Engineer: The target is a DUF1292 domain-containing protein from Clostridium: MGDYKIIQIIPNTKEIYSEYISEENGDFTLPIVCFALVEYDDGSRKVIPMDIDVDGTVGPKGSDFIGITNYKIGKL

The starting antibody Fv, with heavy (HC) and light (LC) chains each numbered sequentially, is: VH: EVQLQESGAELMKPGASVKISCKATGYTYEQNPIEWIKQRPGHSLEWIGEIDIDKGDAYYNEKVKGKVTFTADASSNTAYMQLSSLTSEDSAVYYCARYLSVSAYWGQGTTLTVSS VL: DIELTQSPATLSVTPGDSVSLSCRASQSSEFPVHWYQQKSHESPRLLIKYYSMRDSGIPSRFSGSGSGTDFTLSINSVETEDFGVYFCQQNSLNGWTFGGGTKLDIK

Folding the sequences together gives this model.
Amino acid sequence: MGDYKIIQIIPNTKEIYSEYISEENGDFTLPIVCFALVEYDDGSRKVIPMDIDVDGTVGPKGSDFIGITNYKIGKL
Amino acid sequence: EVQLQESGAELMKPGASVKISCKATGYTYEQNPIEWIKQRPGHSLEWIGEIDIDKGDAYYNEKVKGKVTFTADASSNTAYMQLSSLTSEDSAVYYCARYLSVSAYWGQGTTLTVSS
Amino acid sequence: DIELTQSPATLSVTPGDSVSLSCRASQSSEFPVHWYQQKSHESPRLLIKYYSMRDSGIPSRFSGSGSGTDFTLSINSVETEDFGVYFCQQNSLNGWTFGGGTKLDIK
Repeated sequence: MGDYKIIQIIPNTKEIYSEYISEENGDFTLPIVCFALVEYDDGSRKVIPMDIDVDGTVGPKGSDFIGITNYKIGKL
Repeated sequence: EVQLQESGAELMKPGASVKISCKATGYTYEQNPIEWIKQRPGHSLEWIGEIDIDKGDAYYNEKVKGKVTFTADASSNTAYMQLSSLTSEDSAVYYCARYLSVSAYWGQGTTLTVSS
Repeated sequence: DIELTQSPATLSVTPGDSVSLSCRASQSSEFPVHWYQQKSHESPRLLIKYYSMRDSGIPSRFSGSGSGTDFTLSINSVETEDFGVYFCQQNSLNGWTFGGGTKLDIK
């Protein structure tokens, strides 16, 4: 999970969200706050979205992530 | 129950303007935008843009800039799409749609015919 | 802009056949792919959301799969009410994109 390093942070300027669906928590979204350019151990690089959880933790997509959405689903 | 009701069919002449309505009924606390979609006969669906009924914020497909204007009336929960300078290429069915609670709701479509 | 290419354009089948409809995105994205059915003179109807989830009331003979750039709608044992056009759809930062559609004809 933490097998990458962040090379650069690119602020998000769009109203987009990470969307999650689970049996326990239902359908909800978390705001995407930035994009990170990351480098993995094999030297490969990827731009990944970073969302912010209700406890203020910023990170890549978590469990039950199903995609990015333009729509705020009103359950948190 | 959530429903989208569009205004009736329109027969227009080239160069005219027309305003199509989409009334949302049924309670929801989710306030996702109304999406507008065009479908010419025998063609695929083409996204025109979206409007937030409460805020009035509109976003347009770049390809329709200058052709289309979105407005909304929050008190009647109604979105409007105005098309200007009509040509035969504007002849299509126009749908409104909205995603709510992980489902999609569509209006019945408004048929616009532009004919000299 | 992402383009969605659907194939084949038309697919003729006998009731009871199983078929697969292809949707290819021009580039990979984290935006989900959805599938719609449109019957003659009707509004589009959501079938499959988020790649593989059936919308409420959709028969289990419909299924979706795929990742990256290649997505598939499968219909197991086609029935006569399945006639129509099938569209894939994906959002982007620039709005919605629909595929060109696959028309399913009963032979």

Analyst: All structures and binding outcomes here are computed predictions, not measurements.

Engineer: What do LC E30Y and LC Y50I do to affinity?

Analyst: They lower predicted affinity. In CDR-L1, E30 forms a salt bridge with target K61 and a backbone hydrogen bond with I68. In CDR-L2, Y50 hydrogen-bonds to target E19 and lies against I21 and I66. The variant has no reliable pose, and either swap could be responsible.

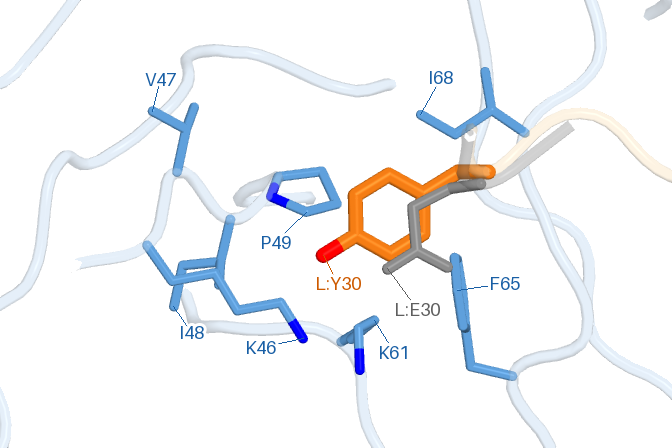
LC E30Y near target K46, K61, F65 and I68, with the old side chain gray, the new one orange and target residues blue. Here and below, any dashes link polar atoms that lie close in one sampled model; some don't hold up in repeat predictions, and the text doesn't count them.

Engineer: Is the variant with HC Y29G and HC N32G better, worse or tied?

Analyst: Worse, by prediction. In CDR-H1, N32 rests against target Y71, while Y29 has no lasting target contact. The variant cannot be placed with confidence. The glycines may loosen the loop as well as removing a contact.

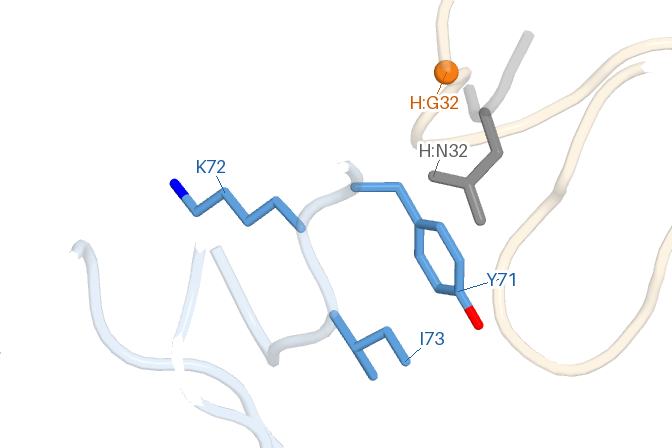
HC N32G near target Y71, K72 and I73.

Engineer: Can HC Y99F with LC Y51F out-bind the running best?

Analyst: No, it is predicted to fall far short. Y99, in CDR-H3, leans on target Y71, and Y51, in CDR-L2, grazes I66. Both swaps remove a hydroxyl, but neither tyrosine shows a hydrogen bond to the target. With the new pose uncertain, the contacts don't explain the drop.

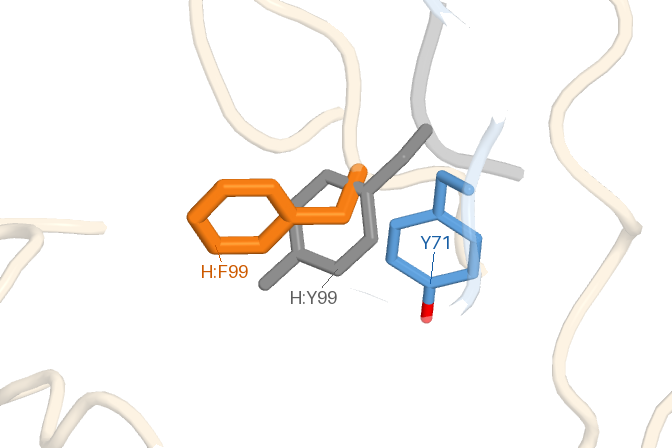
HC Y99F beside target Y71.

Engineer: Do HC P33E and LC E30T make a weaker or stronger partner?

Analyst: Much weaker in the model, with no dependable pose. P33, in CDR-H1, sits against target Y71, where a charged side chain may fit poorly. Threonine at LC 30 also cannot keep the salt bridge to target K61. Their effects can't be separated.

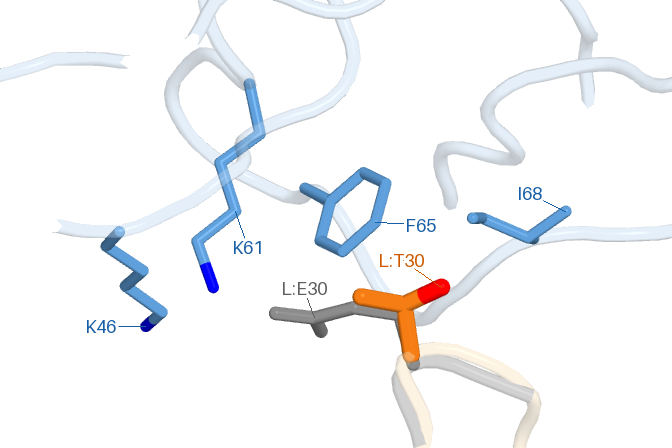
LC E30T, laid onto the earlier design's pose, near target K46, K61, F65 and I68.

Engineer: Does LC E30W strengthen binding?

Analyst: Yes, it strengthens predicted binding. The salt bridge goes, but the backbone hydrogen bond to target I68 stays, and tryptophan spreads across K46, I48, P49, F65 and I68. Covering this largely nonpolar patch with a broad ring seems worth more than the charge pair. This variant becomes the running best.

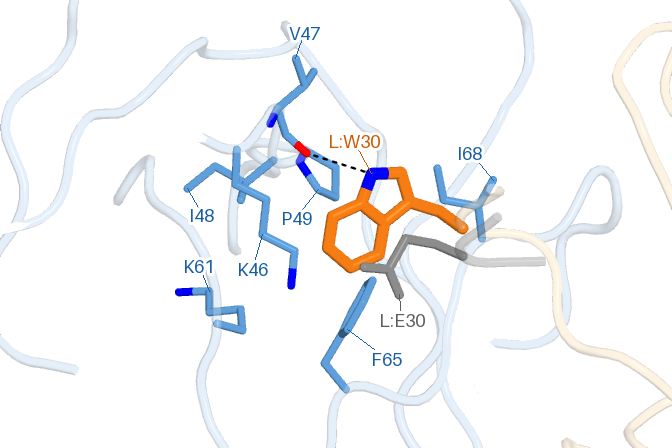
LC E30W among target K46, I48, P49, F65 and I68.

Engineer: Is HC N32F with LC L93D an improvement over the running best?

Analyst: No, it is predicted to be on par. F32 keeps target Y71 and reaches I73, while D93, in CDR-L3, adds a salt bridge to target K14. HC S101 and LC N91 gain hydrogen bonds to target D27 and Y71, respectively, but LC F31 leaves T69 and N70. Gains and losses may cancel, and neither swap is kept.

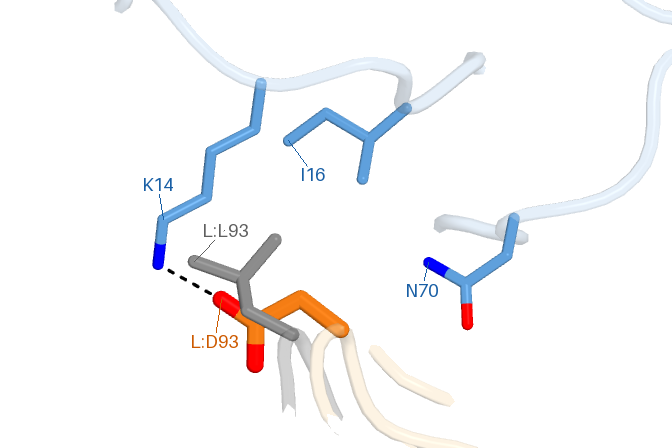
LC L93D near target K14, I16 and N70.

Engineer: What does HC Q31N do to affinity?

Analyst: Nothing meaningful; predicted affinity holds steady. Neither amide makes a consistent target contact from this CDR-H1 position, so shortening it plausibly matters little. Q31 stays.

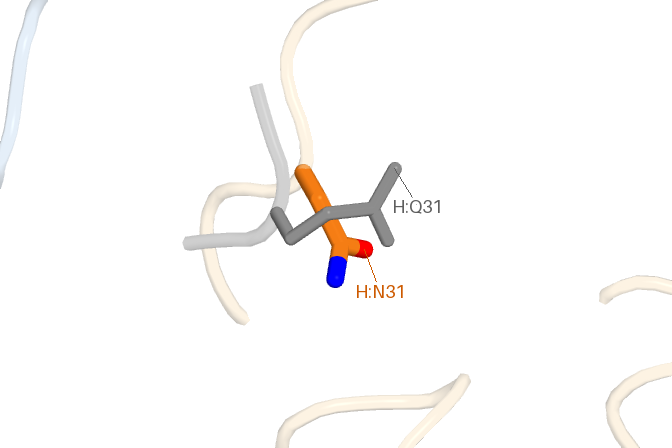
HC Q31N, with no target residue close enough to draw.

Engineer: How would you tag LC W30Y with LC Y50M: better, worse or tie?

Analyst: Far worse in the prediction, with no settled pose. Tyrosine offers a smaller ring to the patch around target I48 and F65, and methionine cannot reproduce Y50's hydrogen bond to target E19. Either or both could matter.

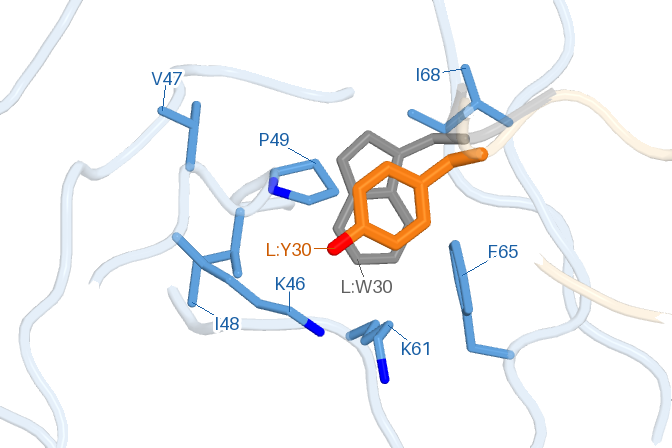
LC W30Y near target K46, I48, P49, F65 and I68.

Engineer: Can LC Y50F alone out-bind the running best?

Analyst: No, its computed binding falls far short, and its placement is uncertain. Phenylalanine retains a ring that could cover target I21 and I66, but lacks the hydroxyl that bonds to E19. That suggests the hydrogen bond is important, which also fits the variants carrying isoleucine or methionine here.

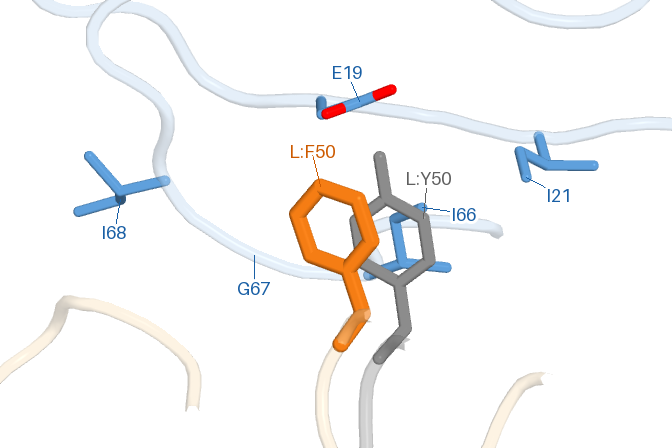
LC Y50F near target E19, I21 and I66.

Engineer: Is HC Y99F with LC Y51T a weaker or stronger partner?

Analyst: Much weaker, the prediction suggests. The swaps alter the ring against target Y71 and the light touch on I66, and no trustworthy pose emerges. Both variants containing Y99F fare badly, but both also change LC Y51, so the cause stays open.

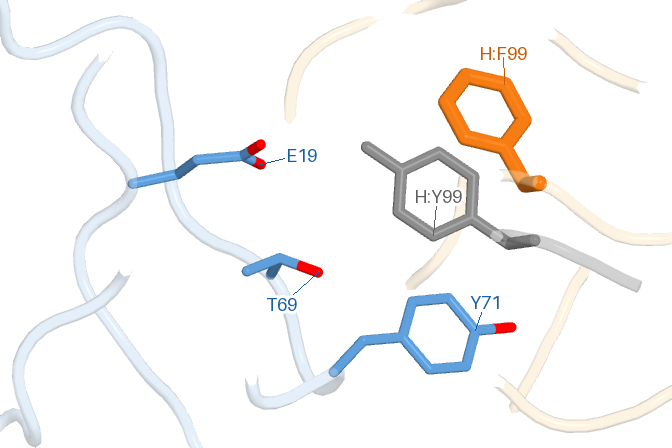
HC Y99F near target E19, T69 and Y71.

Engineer: Do HC P33I and HC Y99R strengthen binding?

Analyst: Yes, modelled binding is stronger. I33 takes over proline's contact with target Y71, while R99 only brushes that ring. HC N32 loses Y71, but HC E50 now lies against it, and HC Q31 hydrogen-bonds to the backbone of target K72. The gain may come from this rearrangement, and neither swap can be credited alone. Both join the running best.

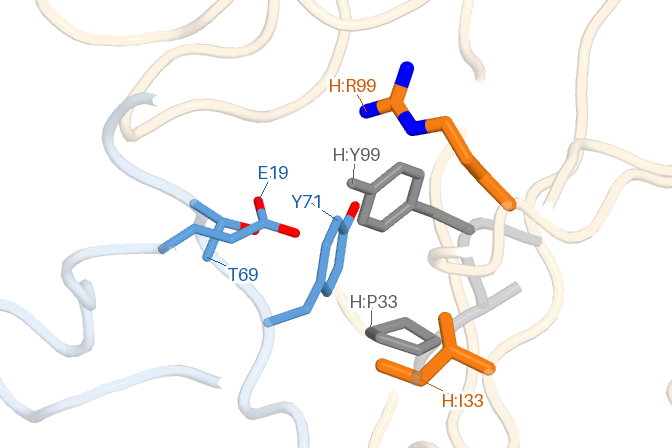
HC P33I and HC Y99R near target E19, T69 and Y71.

Engineer: Are HC V102G and LC N91D an improvement over the running best?

Analyst: Yes, a predicted improvement. V102, in CDR-H3, has no stable contact in the running best, whereas G102 hydrogen-bonds through its backbone to target D27. Removing the side chain may let the backbone approach. In CDR-L3, N91's hydrogen bond to target N70 gives way to slight contact between D91 and target N70 and Y71. HC E30, HC S101 and LC L93 also lose contact with target I73, D27 and I16, respectively. Which swap helps is unresolved, and both carry forward.

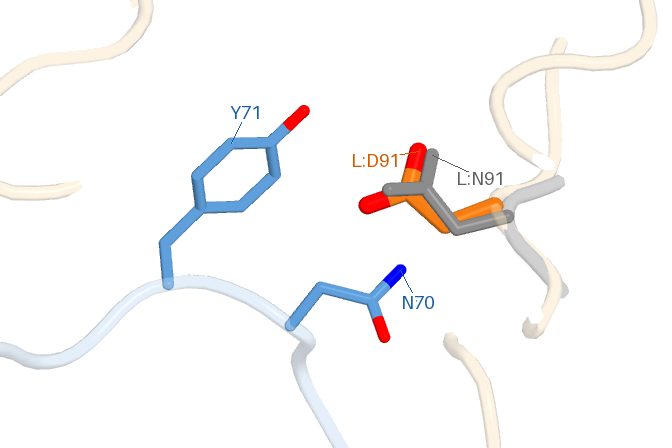
LC N91D beside target N70 and Y71.

Engineer: What do HC Y29F and LC L93V do to affinity?

Analyst: Nothing meaningful to predicted affinity. HC 29 loses a faint touch on target L76, and LC 93 trades target K14 for glancing contact with I16 and N70. HC R99 settles against target Y71, while HC E50 loses a hydrogen bond to it. Both swapped positions seem to tolerate these modest changes, but neither swap is kept.

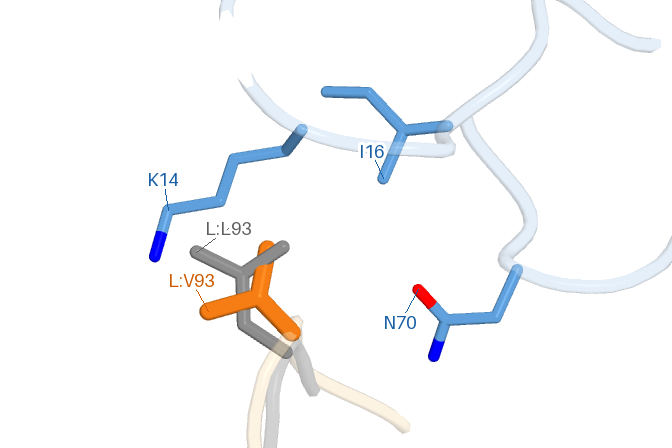
LC L93V near target K14, I16 and N70.

Engineer: Better, worse or tie for LC W30L with LC D91I?

Analyst: Far worse, as computed, and without a credible pose. Leucine probably cannot span tryptophan's patch, which now includes target K61. Isoleucine also puts a nonpolar branch beside target N70 and Y71. The pair leaves each one's share unknown.

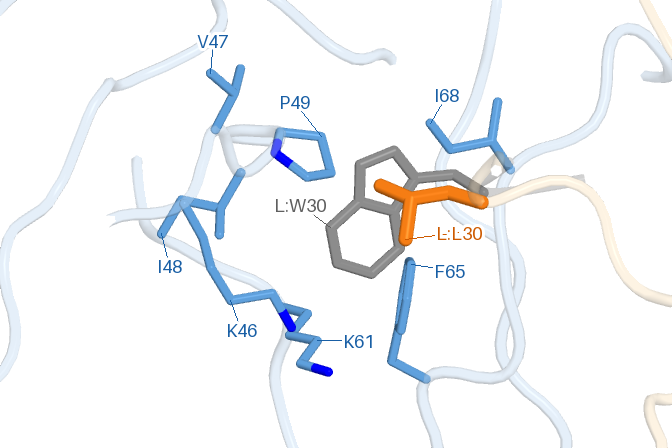
LC W30L near target K46, I48, P49, K61, F65 and I68.

Engineer: Can HC R99K with LC S92L out-bind the running best?

Analyst: No, it is expected to fall far short. K99 loses arginine's slight contact with target Y71, while L92, in CDR-L3, keeps serine's backbone hydrogen bond to target N70. HC I33 and HC E50 lose their contact and hydrogen bond with Y71, and LC F31 leaves target T69. The damage appears to spread beyond the swapped positions.

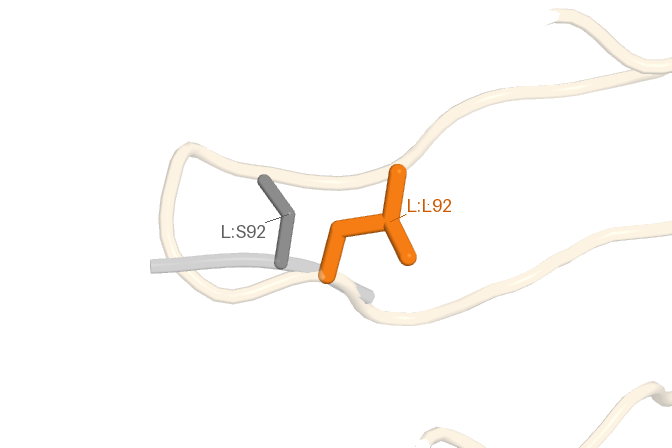
LC S92L, with no target residue close enough to draw.

Engineer: Which design is best overall?

Analyst: The one carrying HC P33I, Y99R and V102G with LC E30W and N91D. It is predicted to bind far better than the start, with moderate confidence in its interface: VH: EVQLQESGAELMKPGASVKISCKATGYTYEQNIIEWIKQRPGHSLEWIGEIDIDKGDAYYNEKVKGKVTFTADASSNTAYMQLSSLTSEDSAVYYCARRLSGSAYWGQGTTLTVSS VL: DIELTQSPATLSVTPGDSVSLSCRASQSSWFPVHWYQQKSHESPRLLIKYYSMRDSGIPSRFSGSGSGTDFTLSINSVETEDFGVYFCQQDSLNGWTFGGGTKLDIK

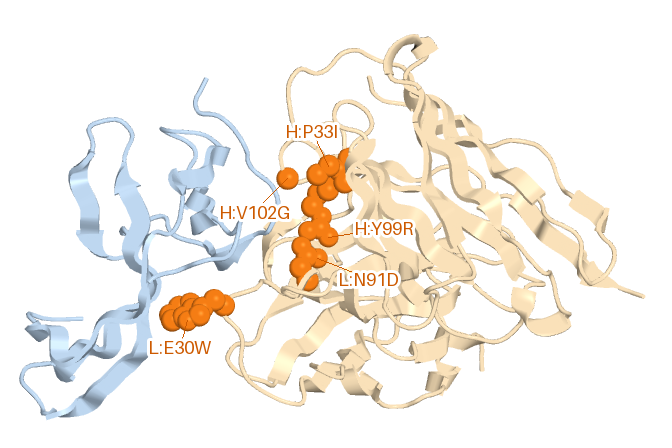
The final complex, with the target pale blue, the binder pale orange and side chains that differ from the start as orange spheres.

Engineer: What does this target want from a binder?

Analyst: The predictions favor tryptophan at LC 30, covering the patch around target I48, P49 and F65 while bonding to I68 through the backbone. They also favor tyrosine at LC 50, with its hydroxyl on target E19 and its ring against I21 and I66. Single swaps support both choices.

Target Y71 is surrounded by HC Q31 and I33, with hydrogen bonds from HC E35, HC E50 and LC W96. LC F31 and P32 cover target G67 to N70, and the backbones of HC G102 and LC S92 bond to target D27 and N70. The support for HC I33 with R99, and HC G102 with LC D91, applies only to the pairs.

The predictions argue against removing the LC Y50 hydroxyl and, from paired swaps only, against shrinking LC W30, putting glycines at HC 29 and 32, or combining HC K99 with LC L92. Extra charge pairing is no guarantee either: the variant that adds a salt bridge to target K14 only ties.